The target is a GNAT family N-acetyltransferase from Hymenobacter: MVEVNDVGFLKAFHWFIPGVQDVPDVFAVAAADFSQKPQLLAYLEQCPELVGFMDRLFDEEGNEIGSFAIHTDGEWVWPSYAGHYLTRPGYRLQDERFLRRVAERGFAVPTLSSEAARALLQRYLEFSKTGRW

The starting design is a 78-residue minibinder: SEFEEEVRAFMEIIFELHIEITKIALDDPKLGAKLRSELREFAKEELKRLREEAGEGDEEELEEAEDFFIPIFGGFPQ

Predicted complex (target, then binder):
Amino acid sequence: MVEVNDVGFLKAFHWFIPGVQDVPDVFAVAAADFSQKPQLLAYLEQCPELVGFMDRLFDEEGNEIGSFAIHTDGEWVWPSYAGHYLTRPGYRLQDERFLRRVAERGFAVPTLSSEAARALLQRYLEFSKTGRW
Amino acid sequence: SEFEEEVRAFMEIIFELHIEITKIALDDPKLGAKLRSELREFAKEELKRLREEAGEGDEEELEEAEDFFIPIFGGFPQ
């Protein structure tokens, strides 16, 4: 059974996730840079978009991040801005299960079948109603 | 209020349709694009009707609906 997990959302763009008031601290803990960080950043960017939006995102300093989208590798979901914050020195994803799993796969970007994507889209719709995966 | 509930229901319907169109686009990108365009026009027209129905004190709900659509459609031209 494939576990689907959310790696976090920033409050500034949680307009459609009722009940989510705070940014998860997935990005909060400073850590030394690690040698696989470039591969992780590429993986986050290259994995399929599950659902796209037209909005352009800006961080708290007014820097443009890019278009908002939800990405997936079939087992995890994340917002398109995750990579932006992970480029900052000392930021990392706190959920070690994610990095460990991706590294075990050699940072290989998967293909996502239409059937799997459709199921994830339905779960995302339910998430938008409840705030829970 | 009844108006507040109507606006919220409208936003929920638009988001649900956006997700369903995204599912369709998985197998038929051209149909997905066409339906996205039609959804945008429907949302624009419906928002216009809601503005016509609004009374004093309803401005906040309309502003919320307009802000909701910026992420989906990039806003509506005035």
């Amino acid at each position: 059974m494939v576990e689907v997990n959310d790696v976090g959302f920033l409050k500034a763009f949680h307009w459609f996730i009722p009940g989510v008031q705070d940014v998860p601290d997935v990005f909060a803990v400073a850590a030394a840079d690690f040698s696989q960080k470039p591969q992780l950043l590429a993986y986050l960017e290259q994995c399929p978009e599950l659902v796209g939006f037209m909005d352009r995102l800006f961080d708290e300093e007014g820097n443009e991040i890019g278009s908002f989208a939800i990405h997936t590798d079939g087992e995890w979901v994340w917002p398109s801005y995750a990579g932006h914050y992970l480029t900052r020195p000392g930021y990392r994803l706190q959920d070690e299960r994610f990095l460990r799993r991706v590294a075990e796969r050699g940072f290989a970007v998967p293909t996502l079948s239409s059937e799997a994507a459709r199921a994830l889209l339905q779960r995302y719709l339910e998430f938008s109603k409840t705030g829970r995966w | 209020s009844e108006f507040e509930e109507e606006v919220r229901a409208f936003m929920e319907i638009i988001f649900e349709l956006h997700i369903e169109i995204t599912k369709i686009a998985l197998d038929d990108p051209k149909l997905g694009a066409k339906l996205r365009s039609e959804l945008r026009e429907f949302a624009k027209e419906e928002l216009k009707r809601l503005r016509e129905e609004a009374g004093e004190g309803d401005e906040e709900e309309l502003e919320e609906a307009e802000d909701f659509f910026i992420p989906i459609f990039g806003g509506f031209p005035q």

The site is largely hydrophobic. A helical stretch of the target presents Ala117, Leu121, Tyr124 and Leu125, bordered by polar Ser114, Arg118, Gln122, Ser128 and Lys129. Beside it lie a strand, Leu50 to Met54, and a loop carrying Trp15 and Phe16. The binder lays helix 1 against the target's helix and strand, while helix 3 reaches the loop and the end of the strand.

All structures here are models, and every effect on binding is a computed estimate that no experiment has tested. Each trial makes substitutions in the best design so far, the incumbent, and is compared with it.

## Trial 1: F15M+I72L

Binder Phe15, in helix 1, sits among target Phe16, Phe53, Tyr124, Leu125 and Ser128, and binder Ile72, in helix 3, touches target Phe53. With F15M+I72L, predicted affinity falls sharply. The binder shifts, and both new residues touch only target Leu125. Losing a ring from an aromatic cluster is a plausible cause, though this pair cannot separate the two substitutions.

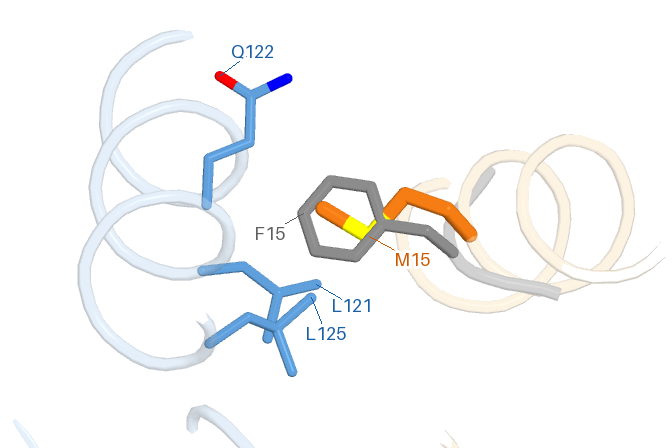
F15M near target Leu121, Gln122 and Leu125, with the old binder overlaid on the new pose, the old side chain gray, the new one orange and target residues blue. Only one of the repeated predictions is pictured each time, with dashes for its possible hydrogen bonds; the description keeps to bonds found in a majority of the models.

## Trial 2: F15M

F15M alone puts a flexible thioether in place of the ring that meets target Phe16, Phe53 and Tyr124. The variant ranks far worse and has no reliable modeled placement. This substitution is therefore damaging by itself, probably because methionine lacks the broad, rigid face that suits aromatic neighbors.

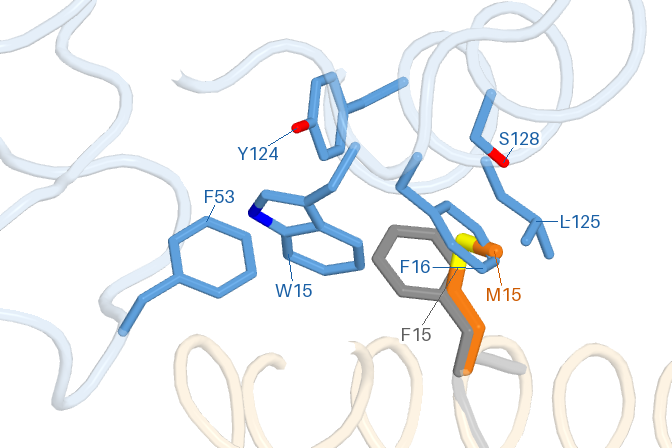
F15M, overlaid on the earlier pose, among target Phe16, Phe53, Tyr124 and Leu125.

## Trial 3: I19V

One turn along helix 1, binder Ile19 rests against target Leu121, Tyr124 and Leu125. I19V, which removes a single carbon, greatly underperforms in silico. The binder's position becomes uncertain, and the likely explanation is that reaching this hydrophobic surface takes the full length of isoleucine.

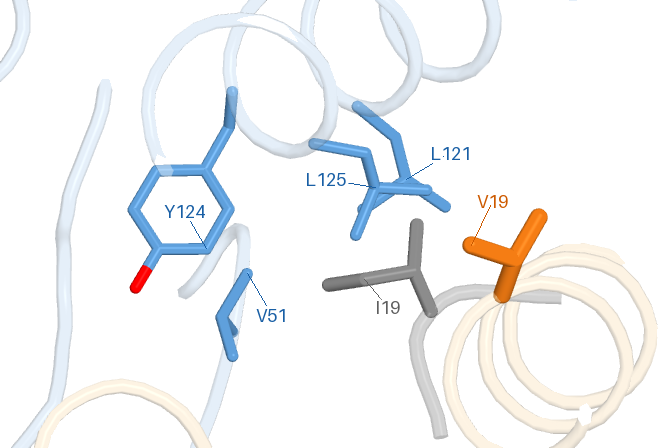
I19V beside target Val51, Leu121, Tyr124 and Leu125.

## Trial 4: T22V

Binder Thr22, also in helix 1, lies between target Val51 and Leu121. T22V exchanges its hydroxyl for a methyl and gives a much poorer predicted binder. No dependable complex emerges. Valine would seem to suit these nonpolar neighbors, so the contacts do not explain the result.

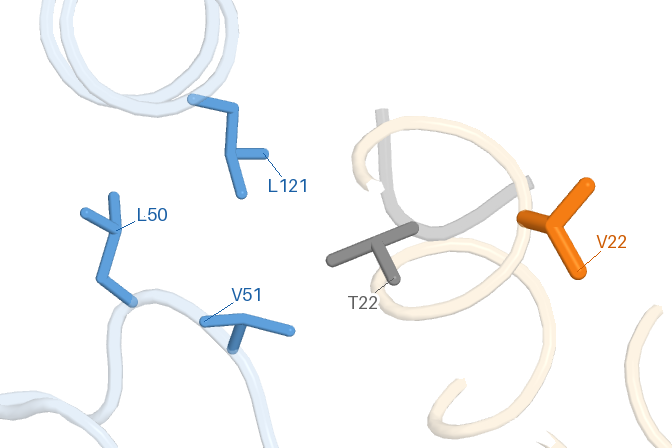
T22V, overlaid on the earlier pose, near target Leu50, Val51 and Leu121.

## Trial 5: T22A

T22A trims the same threonine, between target Val51 and Leu121, to a methyl. Predicted affinity rises, and this design becomes the incumbent.

Ala22 keeps both neighbors. Elsewhere, binder Arg36 in helix 2 takes over from binder His18 in hydrogen bonding to the backbone of target Gly52. Binder Glu16 leaves target Leu125, and binder Pro71 loses its backbone hydrogen bond with target Met54. Since threonine and valine both branch near the backbone, a reasonable inference is that this spot is tight and prefers a small side chain. Alanine also favors helix formation.

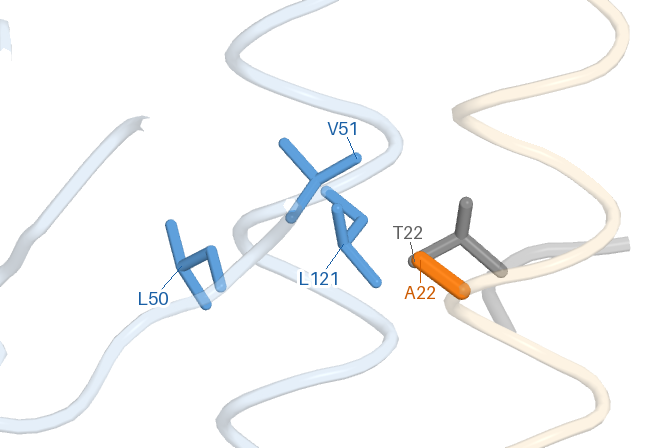
T22A beside target Leu50, Val51 and Leu121.

## Trial 6: D67K

Binder Asp67, in helix 3, makes no consistent contact with the target. Reversing its charge with D67K leaves the ranking essentially unchanged, and the substitution is not kept. Lys67 only grazes target Trp15, so the position is probably too peripheral for its charge to matter.

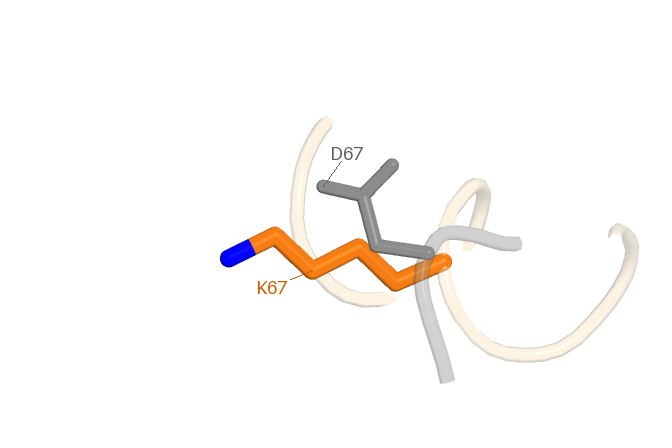
D67K, with no target residue close enough to be drawn.

## Trial 7: I19V+L26M

In the incumbent, Ile19 touches target Val51, Leu121 and Tyr124, while binder Leu26, farther along helix 1, touches target Ala117 and Arg118. I19V+L26M ranks far worse and cannot be placed with confidence. The shorter valine may be enough to explain this, as in trial 3, and the effect of Met26 remains unknown.

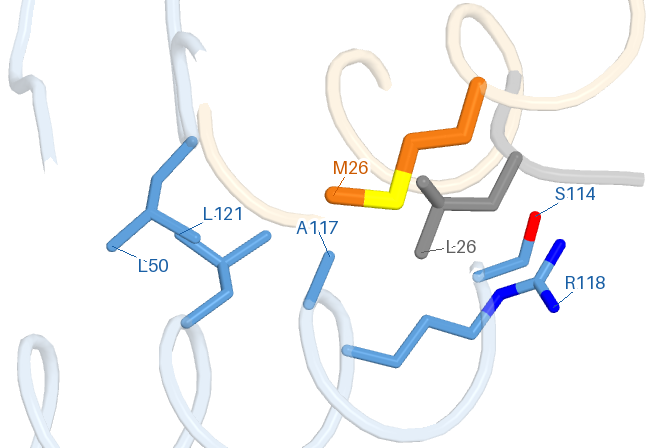
L26M near target Ser114, Ala117, Arg118 and Leu121.

## Trial 8: F15M

F15M now comes on the Ala22 background, where binder Phe15 still contacts target Phe16, Phe53, Tyr124, Leu125 and Ser128. Predicted affinity falls steeply. Met15 retains only target Ser128, and binder Arg36 lets go of target Gly52. The loss of every aromatic partner supports the idea that position 15 needs its ring.

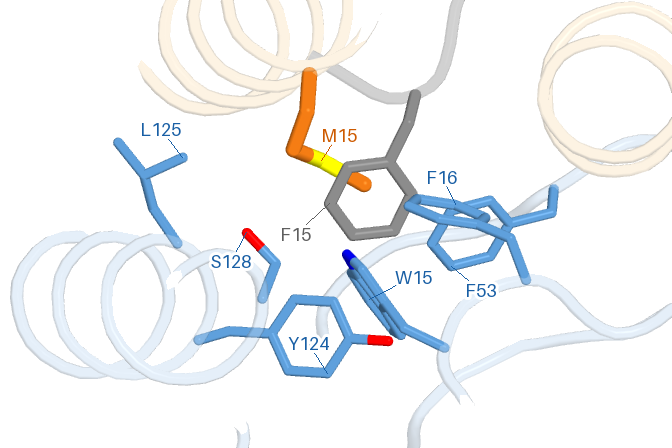
F15M among target Trp15, Phe16, Phe53, Tyr124, Leu125 and Ser128.

## Trial 9: P71M+I72L

Binder Pro71 and Ile72, in helix 3, both lean on target Phe16 in the incumbent. P71M+I72L outperforms it in silico by a wide margin, and both substitutions are carried forward with T22A.

Met71 touches target Phe16, reaches the target's Phe68 and restores the backbone hydrogen bond with target Met54. Leu72 settles against target Phe53. Helix 1 gains too: Glu16 returns to target Leu125, His18 again bonds to the backbone of target Gly52, and Asp27 adds a hydrogen bond to target Ser114.

Methionine probably fills hydrophobic space beyond proline's reach, and it has the backbone NH that proline lacks. Leucine may fit the helix better than isoleucine. Neither is tested alone, so the credit belongs to the pair.

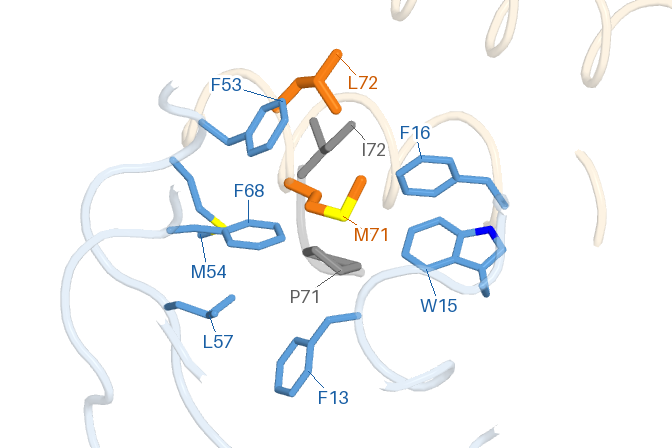
P71M+I72L near target Trp15, Phe16, Phe53, Met54 and Phe68.

## Trial 10: F15A+R36Y

Binder Phe15 occupies the target's aromatic cluster, and binder Arg36 now hydrogen bonds to the backbone of target Phe53. F15A+R36Y is a far poorer predicted binder, with no well-defined position on the target. The F15M results make the missing ring a likely cause, although losing the arginine may contribute.

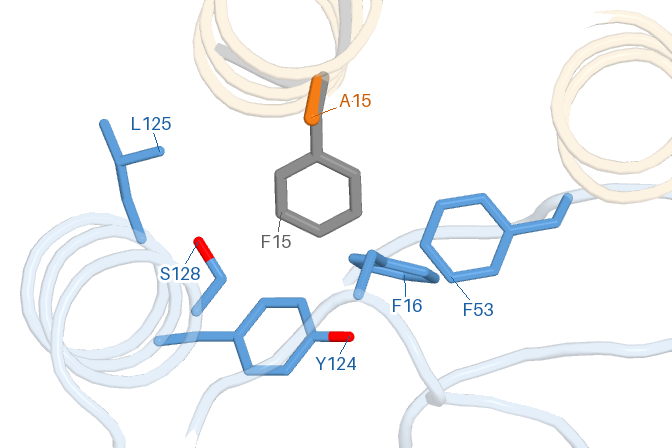
F15A, overlaid on the earlier pose, among target Phe16, Phe53, Tyr124 and Leu125.

## Trial 11: E20R+D27L

In helix 1, binder Glu20 only brushes target Gln122 and Leu125, whereas binder Asp27 bonds to target Ser114 and forms a salt bridge with target Arg118. E20R+D27L underperforms badly in silico, leaving the complex poorly defined. Leucine can make neither polar interaction, and replacing two acids may be unfavorable near the target's basic residues.

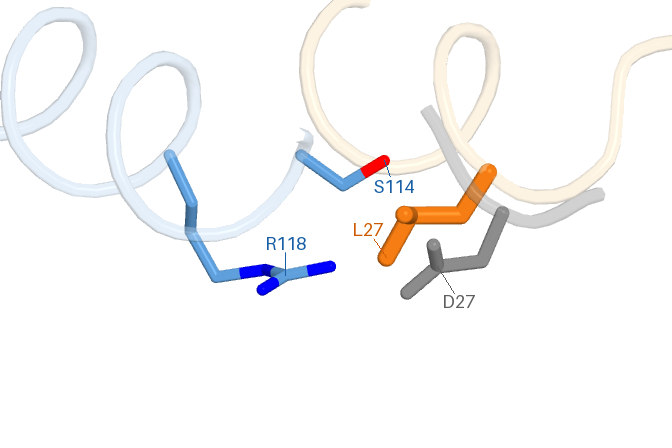
D27L, overlaid on the earlier pose, beside target Ser114 and Arg118.

## Trial 12: E20K

E20K reverses the charge of binder Glu20 alone, at its glancing contact with target Gln122 and Leu125. The design ranks far worse, and its placement is unreliable. So light a contact does not explain this. Longer-range repulsion from target Arg118 and Lys129 is one possibility, which would also fit E20R.

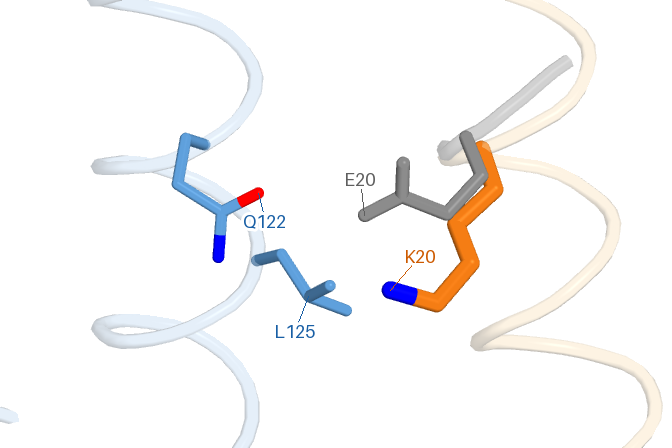
E20K near target Gln122 and Leu125.

## Trial 13: D27W

D27W puts a bulky indole where binder Asp27 pairs with target Ser114 and Arg118. A large fall in predicted affinity follows, with no trustworthy arrangement of the two chains. Tryptophan, like leucine, cannot form the salt bridge, which suggests that this polar edge favors a small acid.

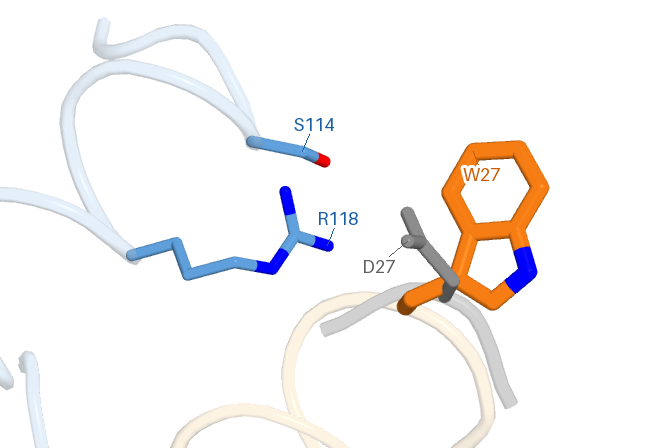
D27W, overlaid on the earlier pose, beside target Ser114 and Arg118.

## Trial 14: L26I

Binder Leu26 now covers target Ala117, Arg118 and Leu121. L26I ranks about level with the incumbent, so leucine stays. Ile26 keeps the first two contacts and trades target Leu121 for Ser114. This patch apparently accepts either shape of an equally large aliphatic side chain.

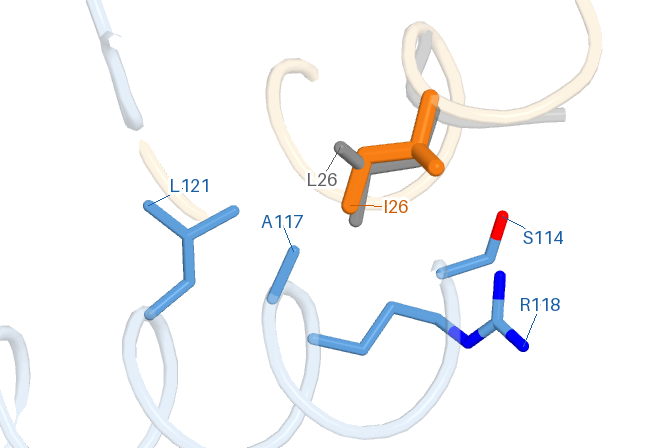
L26I against target Ser114, Ala117, Arg118 and Leu121.

## Trial 15: A22Q+L26I

Binder Ala22 fits between target Val51 and Leu121, a turn away from binder Leu26 on target Ala117, Arg118 and Leu121. A22Q+L26I is a poorer predicted binder. Gln22 keeps alanine's neighbors and hydrogen bonds to the backbone of target Leu50, but binder Arg36 loses its bond to target Phe53. Ile26 sits as in trial 14, where it is neutral, so glutamine is the likely cause. Its new hydrogen bond may not repay the cost of crowding a polar group into a tight space.

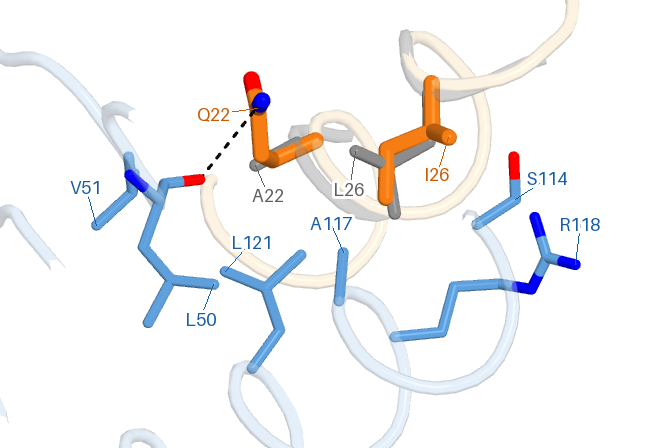
A22Q+L26I near target Leu50, Val51, Ala117, Arg118 and Leu121.

## Trial 16: E16L+L72F

Binder Glu16 lies against target Leu125 and forms a salt bridge with target Lys129, while binder Leu72 touches target Phe53. With E16L+L72F, the design ranks much worse. Leu16 keeps the packing without the salt bridge. Phe72 contacts target Phe16 and Phe53, but binder Phe15 and Arg36 both lose their hold on Phe53. The lost charge, an added ring displacing its neighbors, or both could be responsible.

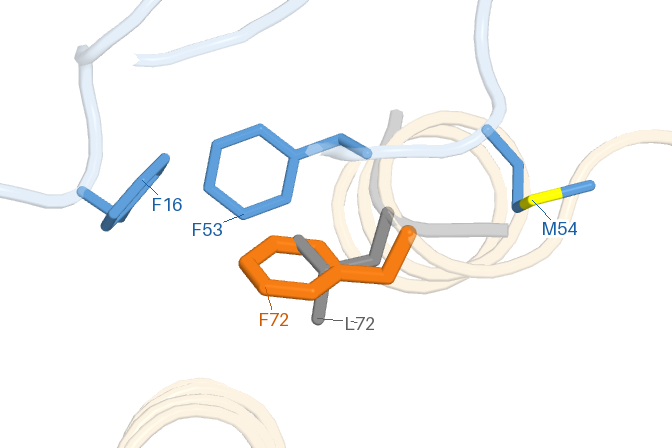
L72F beside target Phe16, Phe53 and Met54.

## Trial 17: A22S+L26Q

Binder Ala22 and Leu26 together cover target Val51, Ala117, Arg118 and Leu121. A22S+L26Q makes both positions polar, and predicted affinity falls a long way. The model cannot settle on a complex. Burying polar groups against this mostly nonpolar surface is probably costly, though the share of each is unknown.

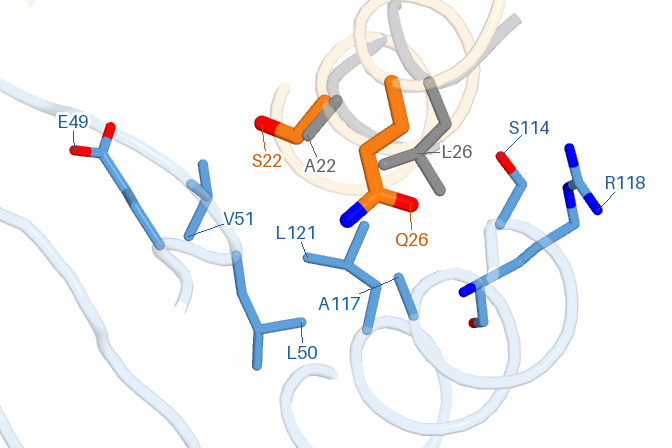
A22S+L26Q, overlaid on the earlier pose, near target Val51, Ala117, Arg118 and Leu121.

## Trial 18: I19T

Binder Ile19 is surrounded by target Val51, Leu121, Tyr124 and Leu125. I19T strongly underperforms in silico and yields no convincing placement. Threonine is both shorter and more polar, and the I19V result suggests that lost volume alone could account for the outcome.

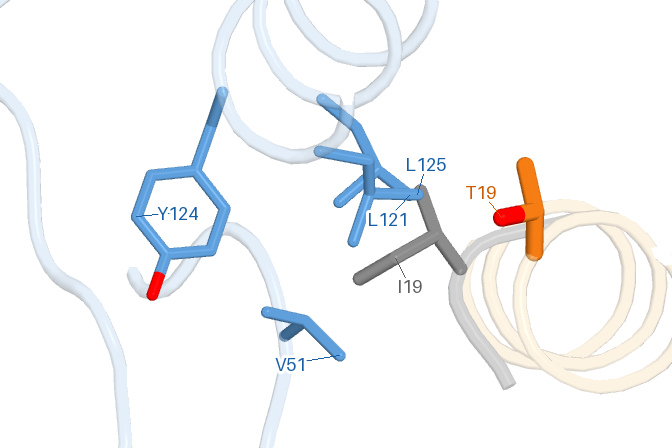
I19T among target Val51, Leu121, Tyr124 and Leu125.

## Trial 19: E16V+F73L

Binder Glu16 engages target Leu125 and Lys129, while binder Phe73, in helix 3, just skims target Met54. E16V+F73L gives a far poorer predicted binder. Leu73 remains marginal, and Val16 has no salt bridge and hardly reaches Leu125. Binder Asp27 and Arg36 lose their hydrogen bonds, and binder Glu64 its packing against target Trp15. Together with trial 16, this suggests that the acid at position 16 matters, though neither trial isolates it.

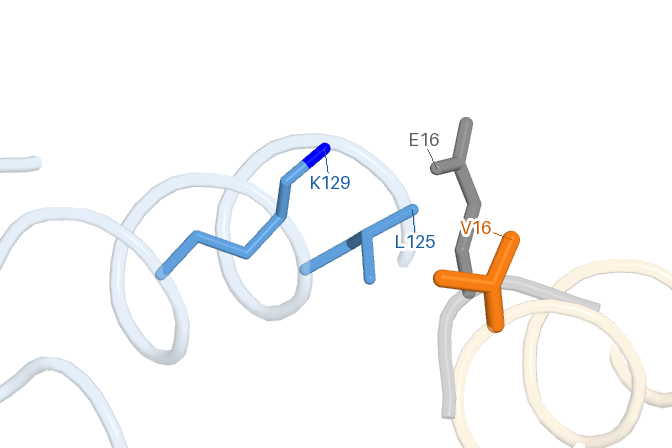
E16V near target Leu125 and Lys129.

## What the target wants

The best design comes from trial 9, carries T22A+P71M+I72L and ranks far better than the start: SEFEEEVRAFMEIIFELHIEIAKIALDDPKLGAKLRSELREFAKEELKRLREEAGEGDEEELEEAEDFFIMLFGGFPQ

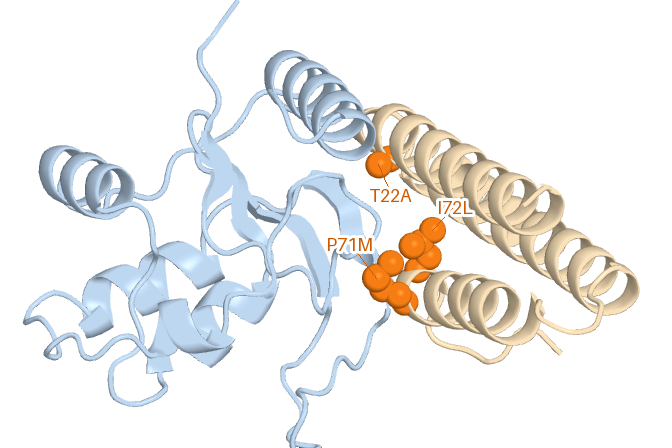
The whole final complex, with the target pale blue, the binder pale orange and side chains that differ from the start as orange spheres.

The predictions favor a hydrophobic stripe along binder helix 1, with each side chain sized to its place. Phe15 supplies a ring for the target's aromatic cluster, Ile19 a full-length aliphatic group, and Ala22 a small nonpolar one between target Val51 and Leu121. Position 26 takes leucine or isoleucine. In helix 3, the favored pair is Met71 with Leu72, covering target Phe16, Phe53 and Phe68.

Around this core, the models favor acids: binder Asp27 opposite target Arg118, probably binder Glu16 opposite target Lys129, and glutamate over a base at binder position 20. Binder His18, Arg36 and Met71 hydrogen bond to the backbone of the target strand, binder Lys23 bonds to target Gln122, and binder Glu64 and Phe68 cover target Trp15.

The predictions argue against removing the ring at binder position 15, shortening the side chain at 19, enlarging the one at 22, making the stripe polar, or replacing the bordering acids with basic or hydrophobic residues.